Mutating a minibinder against a TOBE domain-containing protein

The target is a TOBE domain-containing protein from Aureivirga.

Target sequence: MNSFQGEIVGLNSDGGLSLLDVQIHSVLFNILLIDNPETSEFLTLNRKIICMWKETEVILSKEKPNTSIENILKCTIENIAEDKILSKITLLSEIGNINAIITTKSLKAMTISRKDEVFAMINPNEIMISYD

Starting binder: GLKSLSQVLFVIRQIRRAGFNNVKNFHAFESSSPEEAEAARKAYEEAIKYLEKMARSYSKEKLERSLRATERMAEIDPYANEVVEVLRRILKEK

Folding the sequences together gives this model.
Amino acid sequence: MNSFQGEIVGLNSDGGLSLLDVQIHSVLFNILLIDNPETSEFLTLNRKIICMWKETEVILSKEKPNTSIENILKCTIENIAEDKILSKITLLSEIGNINAIITTKSLKAMTISRKDEVFAMINPNEIMISYD
Amino acid sequence: GLKSLSQVLFVIRQIRRAGFNNVKNFHAFESSSPEEAEAARKAYEEAIKYLEKMARSYSKEKLERSLRATERMAEIDPYANEVVEVLRRILKEK
């Protein structure tokens, strides 16, 4: 589980759905929730929160993608723990270390190795928030 | 501790993506141990119980807004339909 403290700096709600702008260090994340200020008293500007997402929901690209996924981070590969079917990749980024789990087949097809630059993508609807 | 509908949805999504699509049948996935299947069933039941408690505490108007939001989410996340079903049932009780 990837986990980072952030601060709510933007909040747009329509029909009960909320799209948050969350500042994590120098990076602005978007998070899509079914909560809104009318249903959750904790959903307020300047609130410190914990953002969490699964390692399997981190998508990697060798090149900067042109994609609809709003959360894109430039990373450097710090470590690759390769197993028979699954591989765990440790990424260095501006927000700290991010872990990704991909198939070993995909790892080989991407021809990536330690110290390579990659882009990590996280879909806004795959991020959970927790309140301090 | 669960504190929001979005946290309940996240728990349901993680359980379903781990391959526990039928919590009534613990042998649906031969690669899962009986202990893992039982833990997933208990986590799912606890999440649903929390969701029911939270929904019952809402006013009718608040529950209707939450239901509409969850229905919109279900357009891009099918697992939100499991939350929709619970919210609709509790709304009928009000």

Every structure here, and every gain, loss or tie, is a computed estimate rather than a measurement.

1. Q: The binder's Ser4 hydrogen-bonds to target Asp35, Arg13 and Arg17 form salt bridges with target Glu126 (Arg17 also with Glu57), and Thr70 grazes target Ile34. Is a variant with serine 4 to tyrosine, arginines 13 and 17 to glutamine and threonine 70 to asparagine predicted to bind worse than the starting template? A: Yes, far worse, with no reliable docking. Losing the positive charges facing those glutamates is a plausible cause, though no mutation is tested alone.

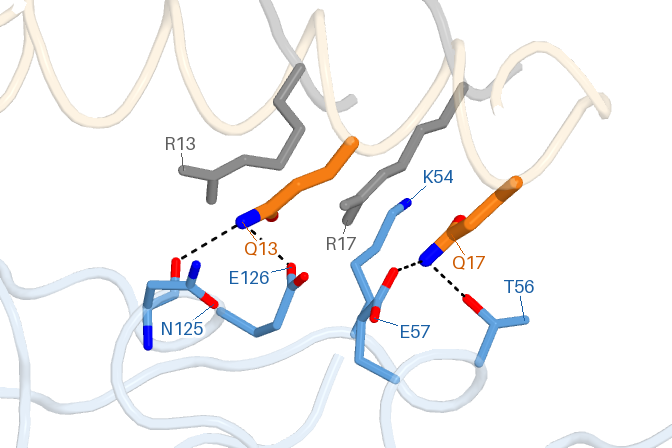
Arginines 13 and 17 to glutamine near target Glu57, Asn125 and Glu126, with old side chains gray, new ones orange and target residues blue. Each close-up shows one of several predicted models, with close polar atoms joined by dashes; some don't hold up in repeat predictions, and the text doesn't count them.

2. Q: In the binder's first helix, Leu5 rests on target Ile34, while Arg13 bonds to target Glu126 and the Asn125 backbone. How do leucine 5 to isoleucine and arginine 13 to isoleucine affect recognition? A: Predicted recognition suffers badly, and the binder finds no convincing position. Isoleucine cannot supply arginine's polar bonds, which may be the problem, but either mutation could contribute.

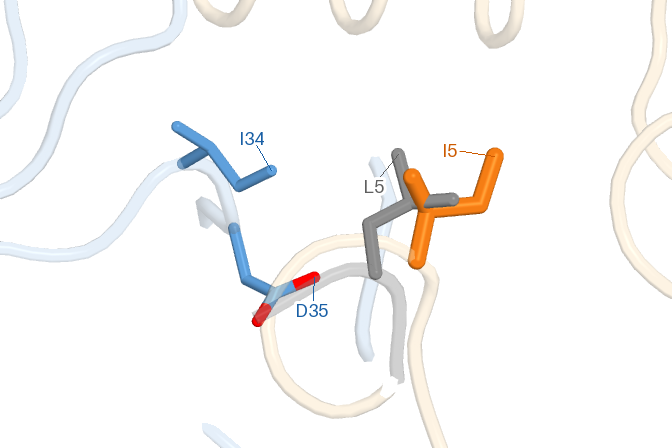
Leucine 5 to isoleucine, overlaid on the template's pose, beside target Ile34 and Asp35.

3. Q: The binder's Ser6 hydrogen-bonds to target Ile34 and Asp35, and Arg17 pairs with the target's glutamates. With serine 6 to leucine and arginine 17 to asparagine, would the complex be more or less stable? A: Much less stable, the prediction says, with no trustworthy arrangement. Leucine probably crowds a spot suited to a small hydroxyl, and asparagine lacks arginine's reach and charge.

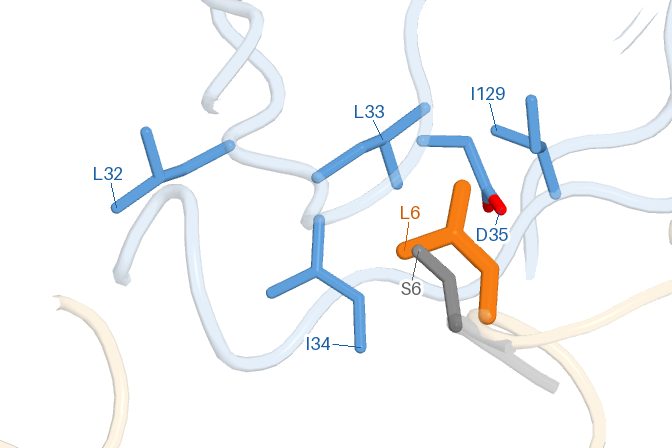
Serine 6 to leucine, overlaid on the template's pose, near target Leu33, Ile34 and Asp35.

4. Q: Thr70, in the binder's third helix, only brushes target Ile34. Does threonine 70 to valine improve binding? A: No, predicted binding declines, and the placement becomes uncertain. Valine has nearly the same shape, so the hydroxyl may matter, but the contacts do not show how.

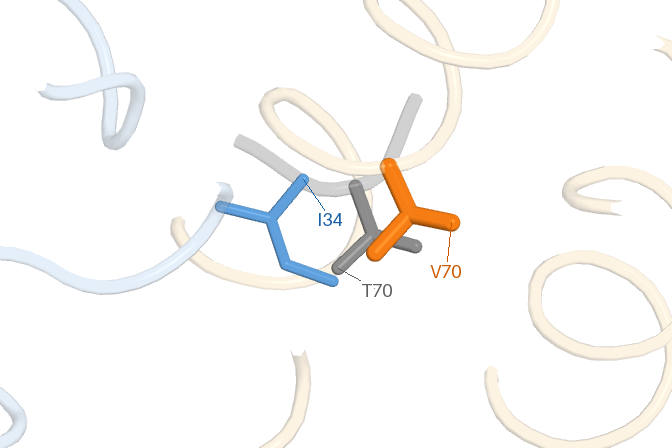
Threonine 70 to valine beside target Ile34.

5. Q: Lys3, in the binder's opening loop, hardly reaches target Tyr131. Is the lysine 3 to glutamine variant a worse binder? A: No, it is predicted to be better, and becomes the template. Gln3 lies against Tyr131 and hydrogen-bonds to its backbone, suggesting that an amide anchors this loop better than a long, charged side chain.

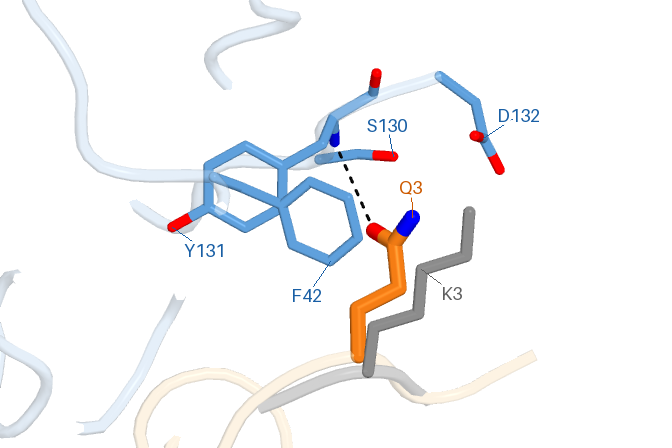
Lysine 3 to glutamine near target Phe42, Ser130 and Tyr131.

6. Q: Ser66, in the binder's third helix, skims target Thr39. What does serine 66 to glutamine do to recognition? A: Predicted recognition improves, and the mutation is kept. Gln66 hydrogen-bonds to the backbone of target Ile34, probably because it spans a gap that serine cannot. Nearby packing shifts too, with binder Met73 trading target Asn125 for Leu33.

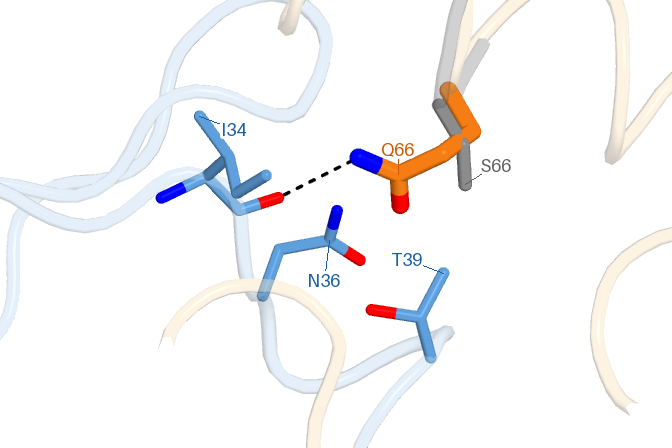
Serine 66 to glutamine near target Ile34, Asn36 and Thr39.

7. Q: The binder's Leu5 leans on target Ile34 and bonds through its backbone to target Asp35. Would leucine 5 to methionine make the complex more or less stable? A: About equally stable in the prediction, so the template stands. Met5 keeps both interactions, and a flexible hydrophobic chain seems to serve as well as leucine.

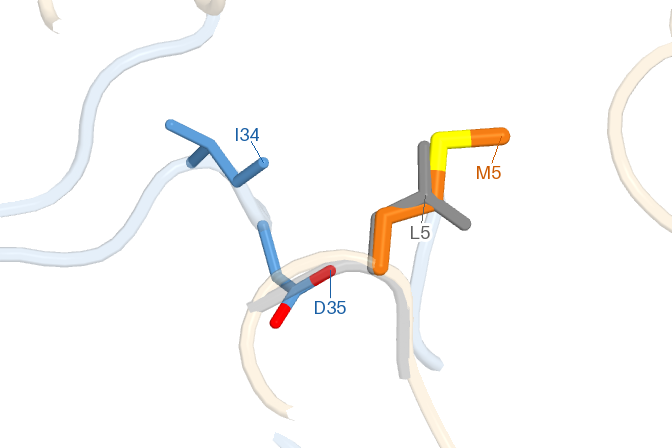
Leucine 5 to methionine beside target Ile34 and Asp35.

8. Q: Val23 sits in a binder loop with no lasting target contact. Does valine 23 to proline improve binding? A: No, predicted binding is on a par, and valine stays. Pro23 also lies off the interface, where the loop apparently tolerates its rigidity.

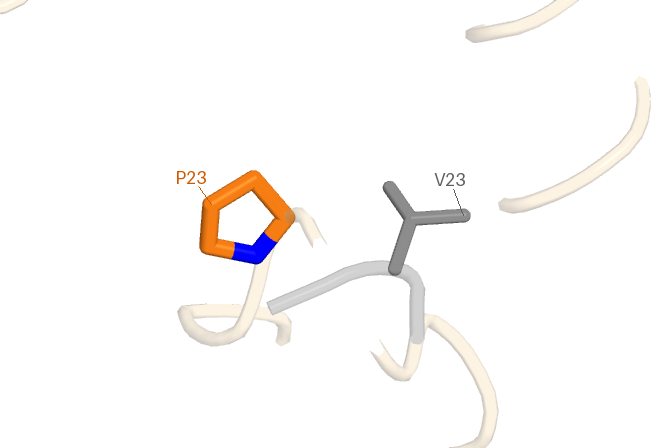
Valine 23 to proline, with no target residue close enough to draw.

9. Q: The binder's Leu51, in the second helix, makes no regular target contact, while Arg65, in the third, forms a salt bridge with target Glu38. Is a variant with leucine 51 to alanine and arginine 65 to leucine worse at binding? A: No, it is predicted to be better, and both mutations join the template. Ala51 stays clear of the target, while Leu65 nestles against target Gly15, Gly16 and Glu38. Binder Tyr58 and Gln66 gain hydrogen bonds to target Thr39, as binder Lys62 loses contacts. Covering the exposed glycine backbone may outweigh the salt bridge, though neither mutation is isolated.

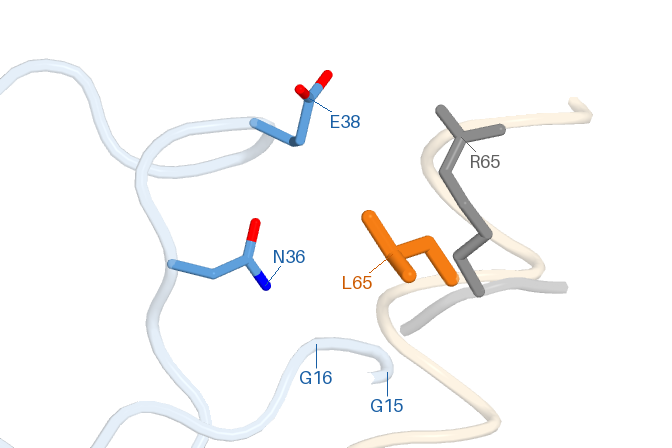
Arginine 65 to leucine near target Gly15, Gly16 and Glu38.

10. Q: Arg68, in the binder's third helix, just grazes target Gly15. How does arginine 68 to serine affect recognition? A: Predicted recognition looks essentially the same, and the template is unchanged. Ser68 is equally peripheral, so the arginine probably contributes little.

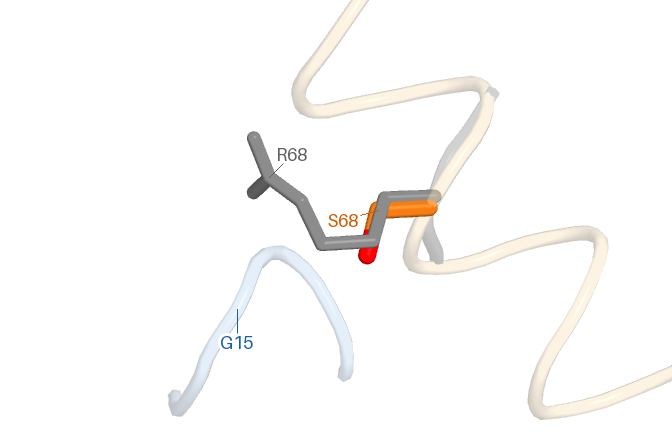
Arginine 68 to serine beside target Gly15.

11. Q: The binder's Gln3 bonds to target Ser130 and Tyr131, Arg17 to target Glu57 and Glu126, and Gln66 to target Ile34 and Thr39, while Arg72 lies on target Leu17. Would glutamine 3 to methionine, arginine 17 to lysine, glutamine 66 to leucine and arginine 72 to tryptophan leave the complex more or less stable? A: Far less stable, by prediction, with no dependable binding mode. Removing both amides may be costly, and lysine keeps arginine's charge without its geometry, but the effects cannot be separated.

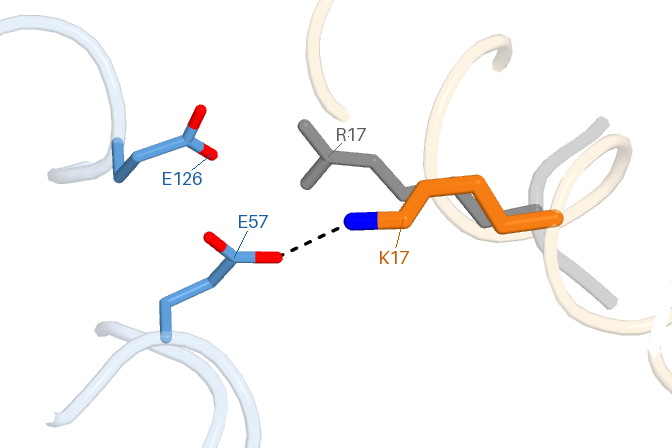
Arginine 17 to lysine near target Glu57 and Glu126.

12. Q: The binder's Gln3 bonds to target Ser130 and Tyr131, and its Gln14, Arg68 and Arg72 meet target Lys54, Gly15 and Leu17 respectively. Does binding improve with glutamine 3 to methionine, glutamine 14 to asparagine and arginines 68 and 72 to phenylalanine? A: No, predicted binding declines sharply. The new residues keep much the same neighbours, but Met3 settles on target Phe42 and Tyr131 without hydrogen bonds, and binder Tyr58 lets go of target Thr39. Extra hydrophobic contact seemingly fails to repay the polar losses.

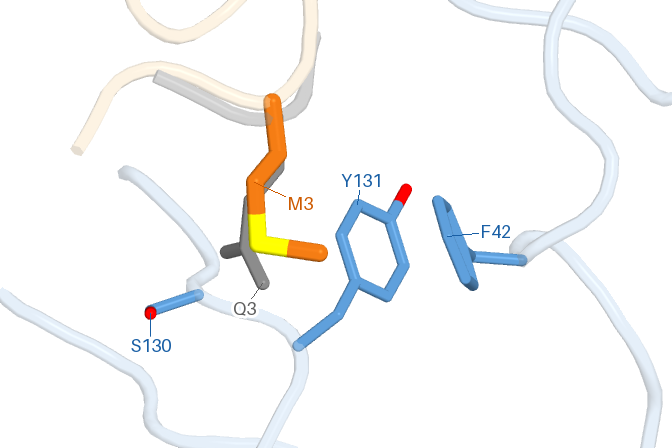
Glutamine 3 to methionine near target Phe42, Ser130 and Tyr131.

13. Q: The binder's Gln3 holds target Tyr131, Leu5 covers target Ile34, Phe10 sits on target Met1 and Met128, and Ala69 meets target Gly16. Is a variant with glutamine 3 to leucine, leucine 5 to alanine, phenylalanine 10 to tryptophan and alanine 69 to valine worse at binding? A: Yes, far worse in the prediction, and it cannot be placed reliably. Lost hydrogen bonds at 3, a gap at 5 and crowding at 10 or 69 are all possible causes.

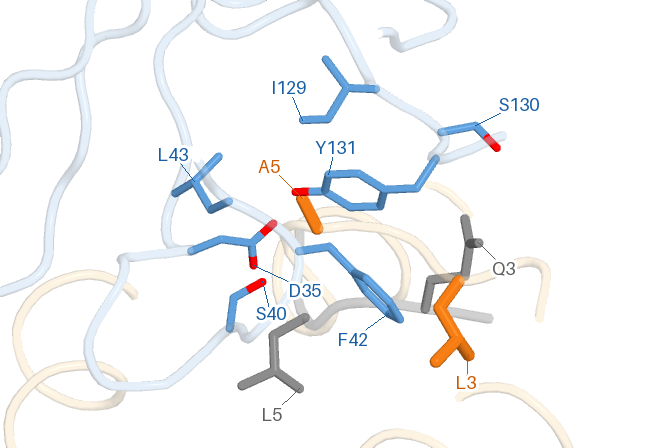
Leucine 5 to alanine and glutamine 3 to leucine, overlaid on the template's pose, near target Asp35, Phe42 and Tyr131.

14. Q: The binder's Ser4 bonds to target Asp35, while Leu65, Arg68 and Ala69 face the target's Gly15–Gly16 loop. What happens to recognition with serine 4 to isoleucine, leucine 65 to methionine, arginine 68 to aspartate and alanine 69 to leucine? A: Predicted recognition suffers greatly, and no credible complex emerges. Isoleucine lacks serine's hydroxyl, Leu69 may be too bulky, and Asp68 adds negative charge to a face meeting acidic residues; any could be responsible.

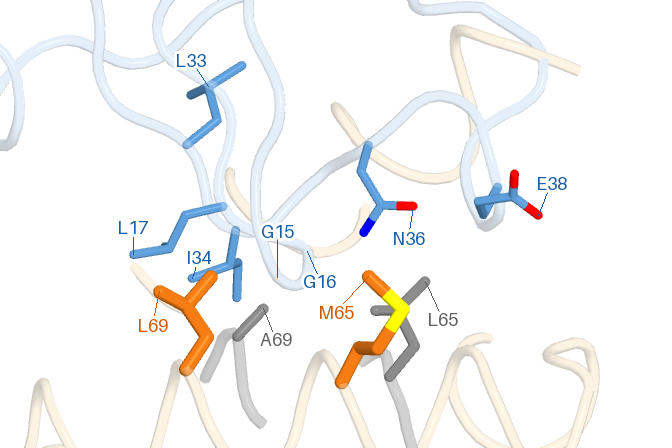
Alanine 69 to leucine and leucine 65 to methionine, overlaid on the template's pose, near target Gly15, Gly16, Leu17 and Glu38.

15. Q: Asn21, in a binder loop, has no persistent target contact. Would asparagine 21 to threonine make the complex more or less stable? A: It is predicted to be about equally stable, and the mutation is not kept. Thr21 likewise stays away from the target, which probably explains the tie.

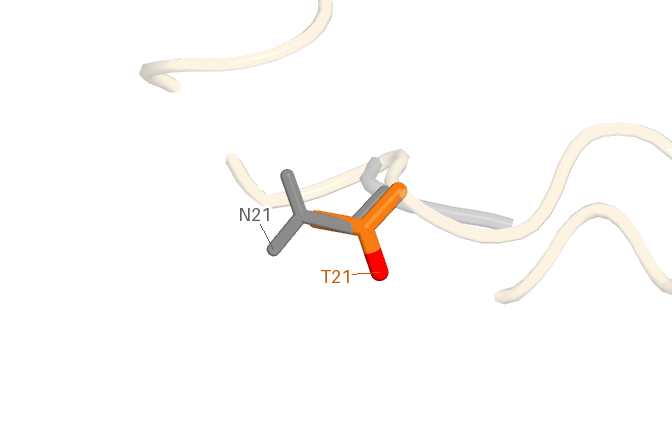
Asparagine 21 to threonine, with no target residue near enough to show.

16. Q: The binder's Leu5 rests on target Ile34, Met54 has no steady partner, Tyr58 touches target Thr39 and bonds to its backbone, and Arg68 brushes target Gly15. Does binding improve with leucine 5 to methionine, methionine 54 to lysine, tyrosine 58 to leucine and arginine 68 to serine? A: Yes, predicted binding improves, and all are kept. Lys54 takes over the bond to the Thr39 backbone, Leu58 lies against that threonine, Ser68 bonds to the Gly15 backbone, and Met5 preserves leucine's contacts. The mutations at 5 and 68 are neutral alone, so the gain may come from 54 and 58 or from the combination.

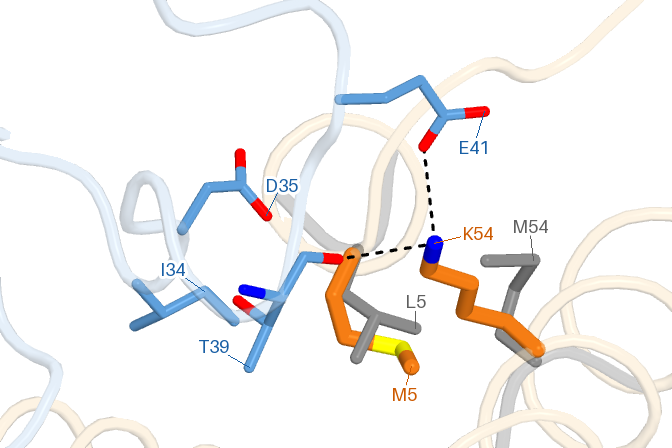
Leucine 5 to methionine and methionine 54 to lysine near target Ile34, Asp35 and Thr39.

The best design is the one from trial 16, with a confidently modelled interface and far better predicted binding than the start.

Final binder: GLQSMSQVLFVIRQIRRAGFNNVKNFHAFESSSPEEAEAARKAYEEAIKYAEKKARSLSKEKLELQLSATERMAEIDPYANEVVEVLRRILKEK

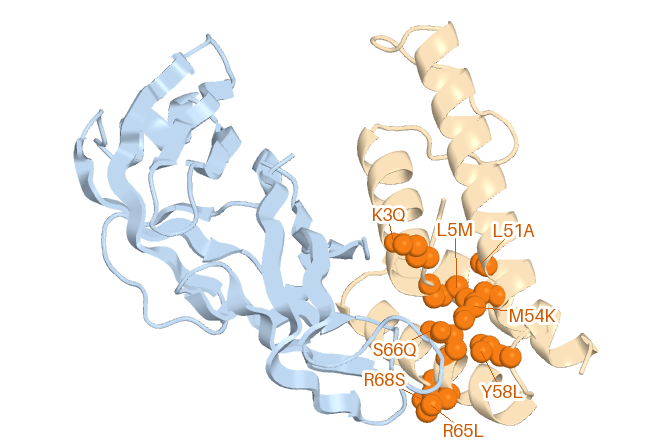
The whole final complex, with the target pale blue, the binder pale orange and side chains that differ from the start as orange spheres.

What does this target want? The predictions favor hydrogen bonds to its exposed backbone, most clearly from binder Gln3 to target Tyr131 and binder Gln66 to target Ile34. The binder's first helix and the loop before it supply small hydroxyls at 4 and 6 for target Asp35, leucine or methionine at 5 for target Ile34, phenylalanine at 10 for the target's methionines, and arginines at 13 and 17 for its glutamates. Further along, the favored binder has Lys54 and Leu58 at target Thr39, Leu65 and a small Ala69 against the target's glycine loop, and Arg72 and Met73 near target Leu17 and Leu32 respectively. Binder positions 21, 23 and 68 tolerate the single substitutions tried.

The predictions argue against valine at binder position 70. They also discourage replacing Arg13, Arg17 or Arg72, making positions 3, 4, 6 or 66 hydrophobic, and enlarging Ala69, although those warnings rest on combined mutations.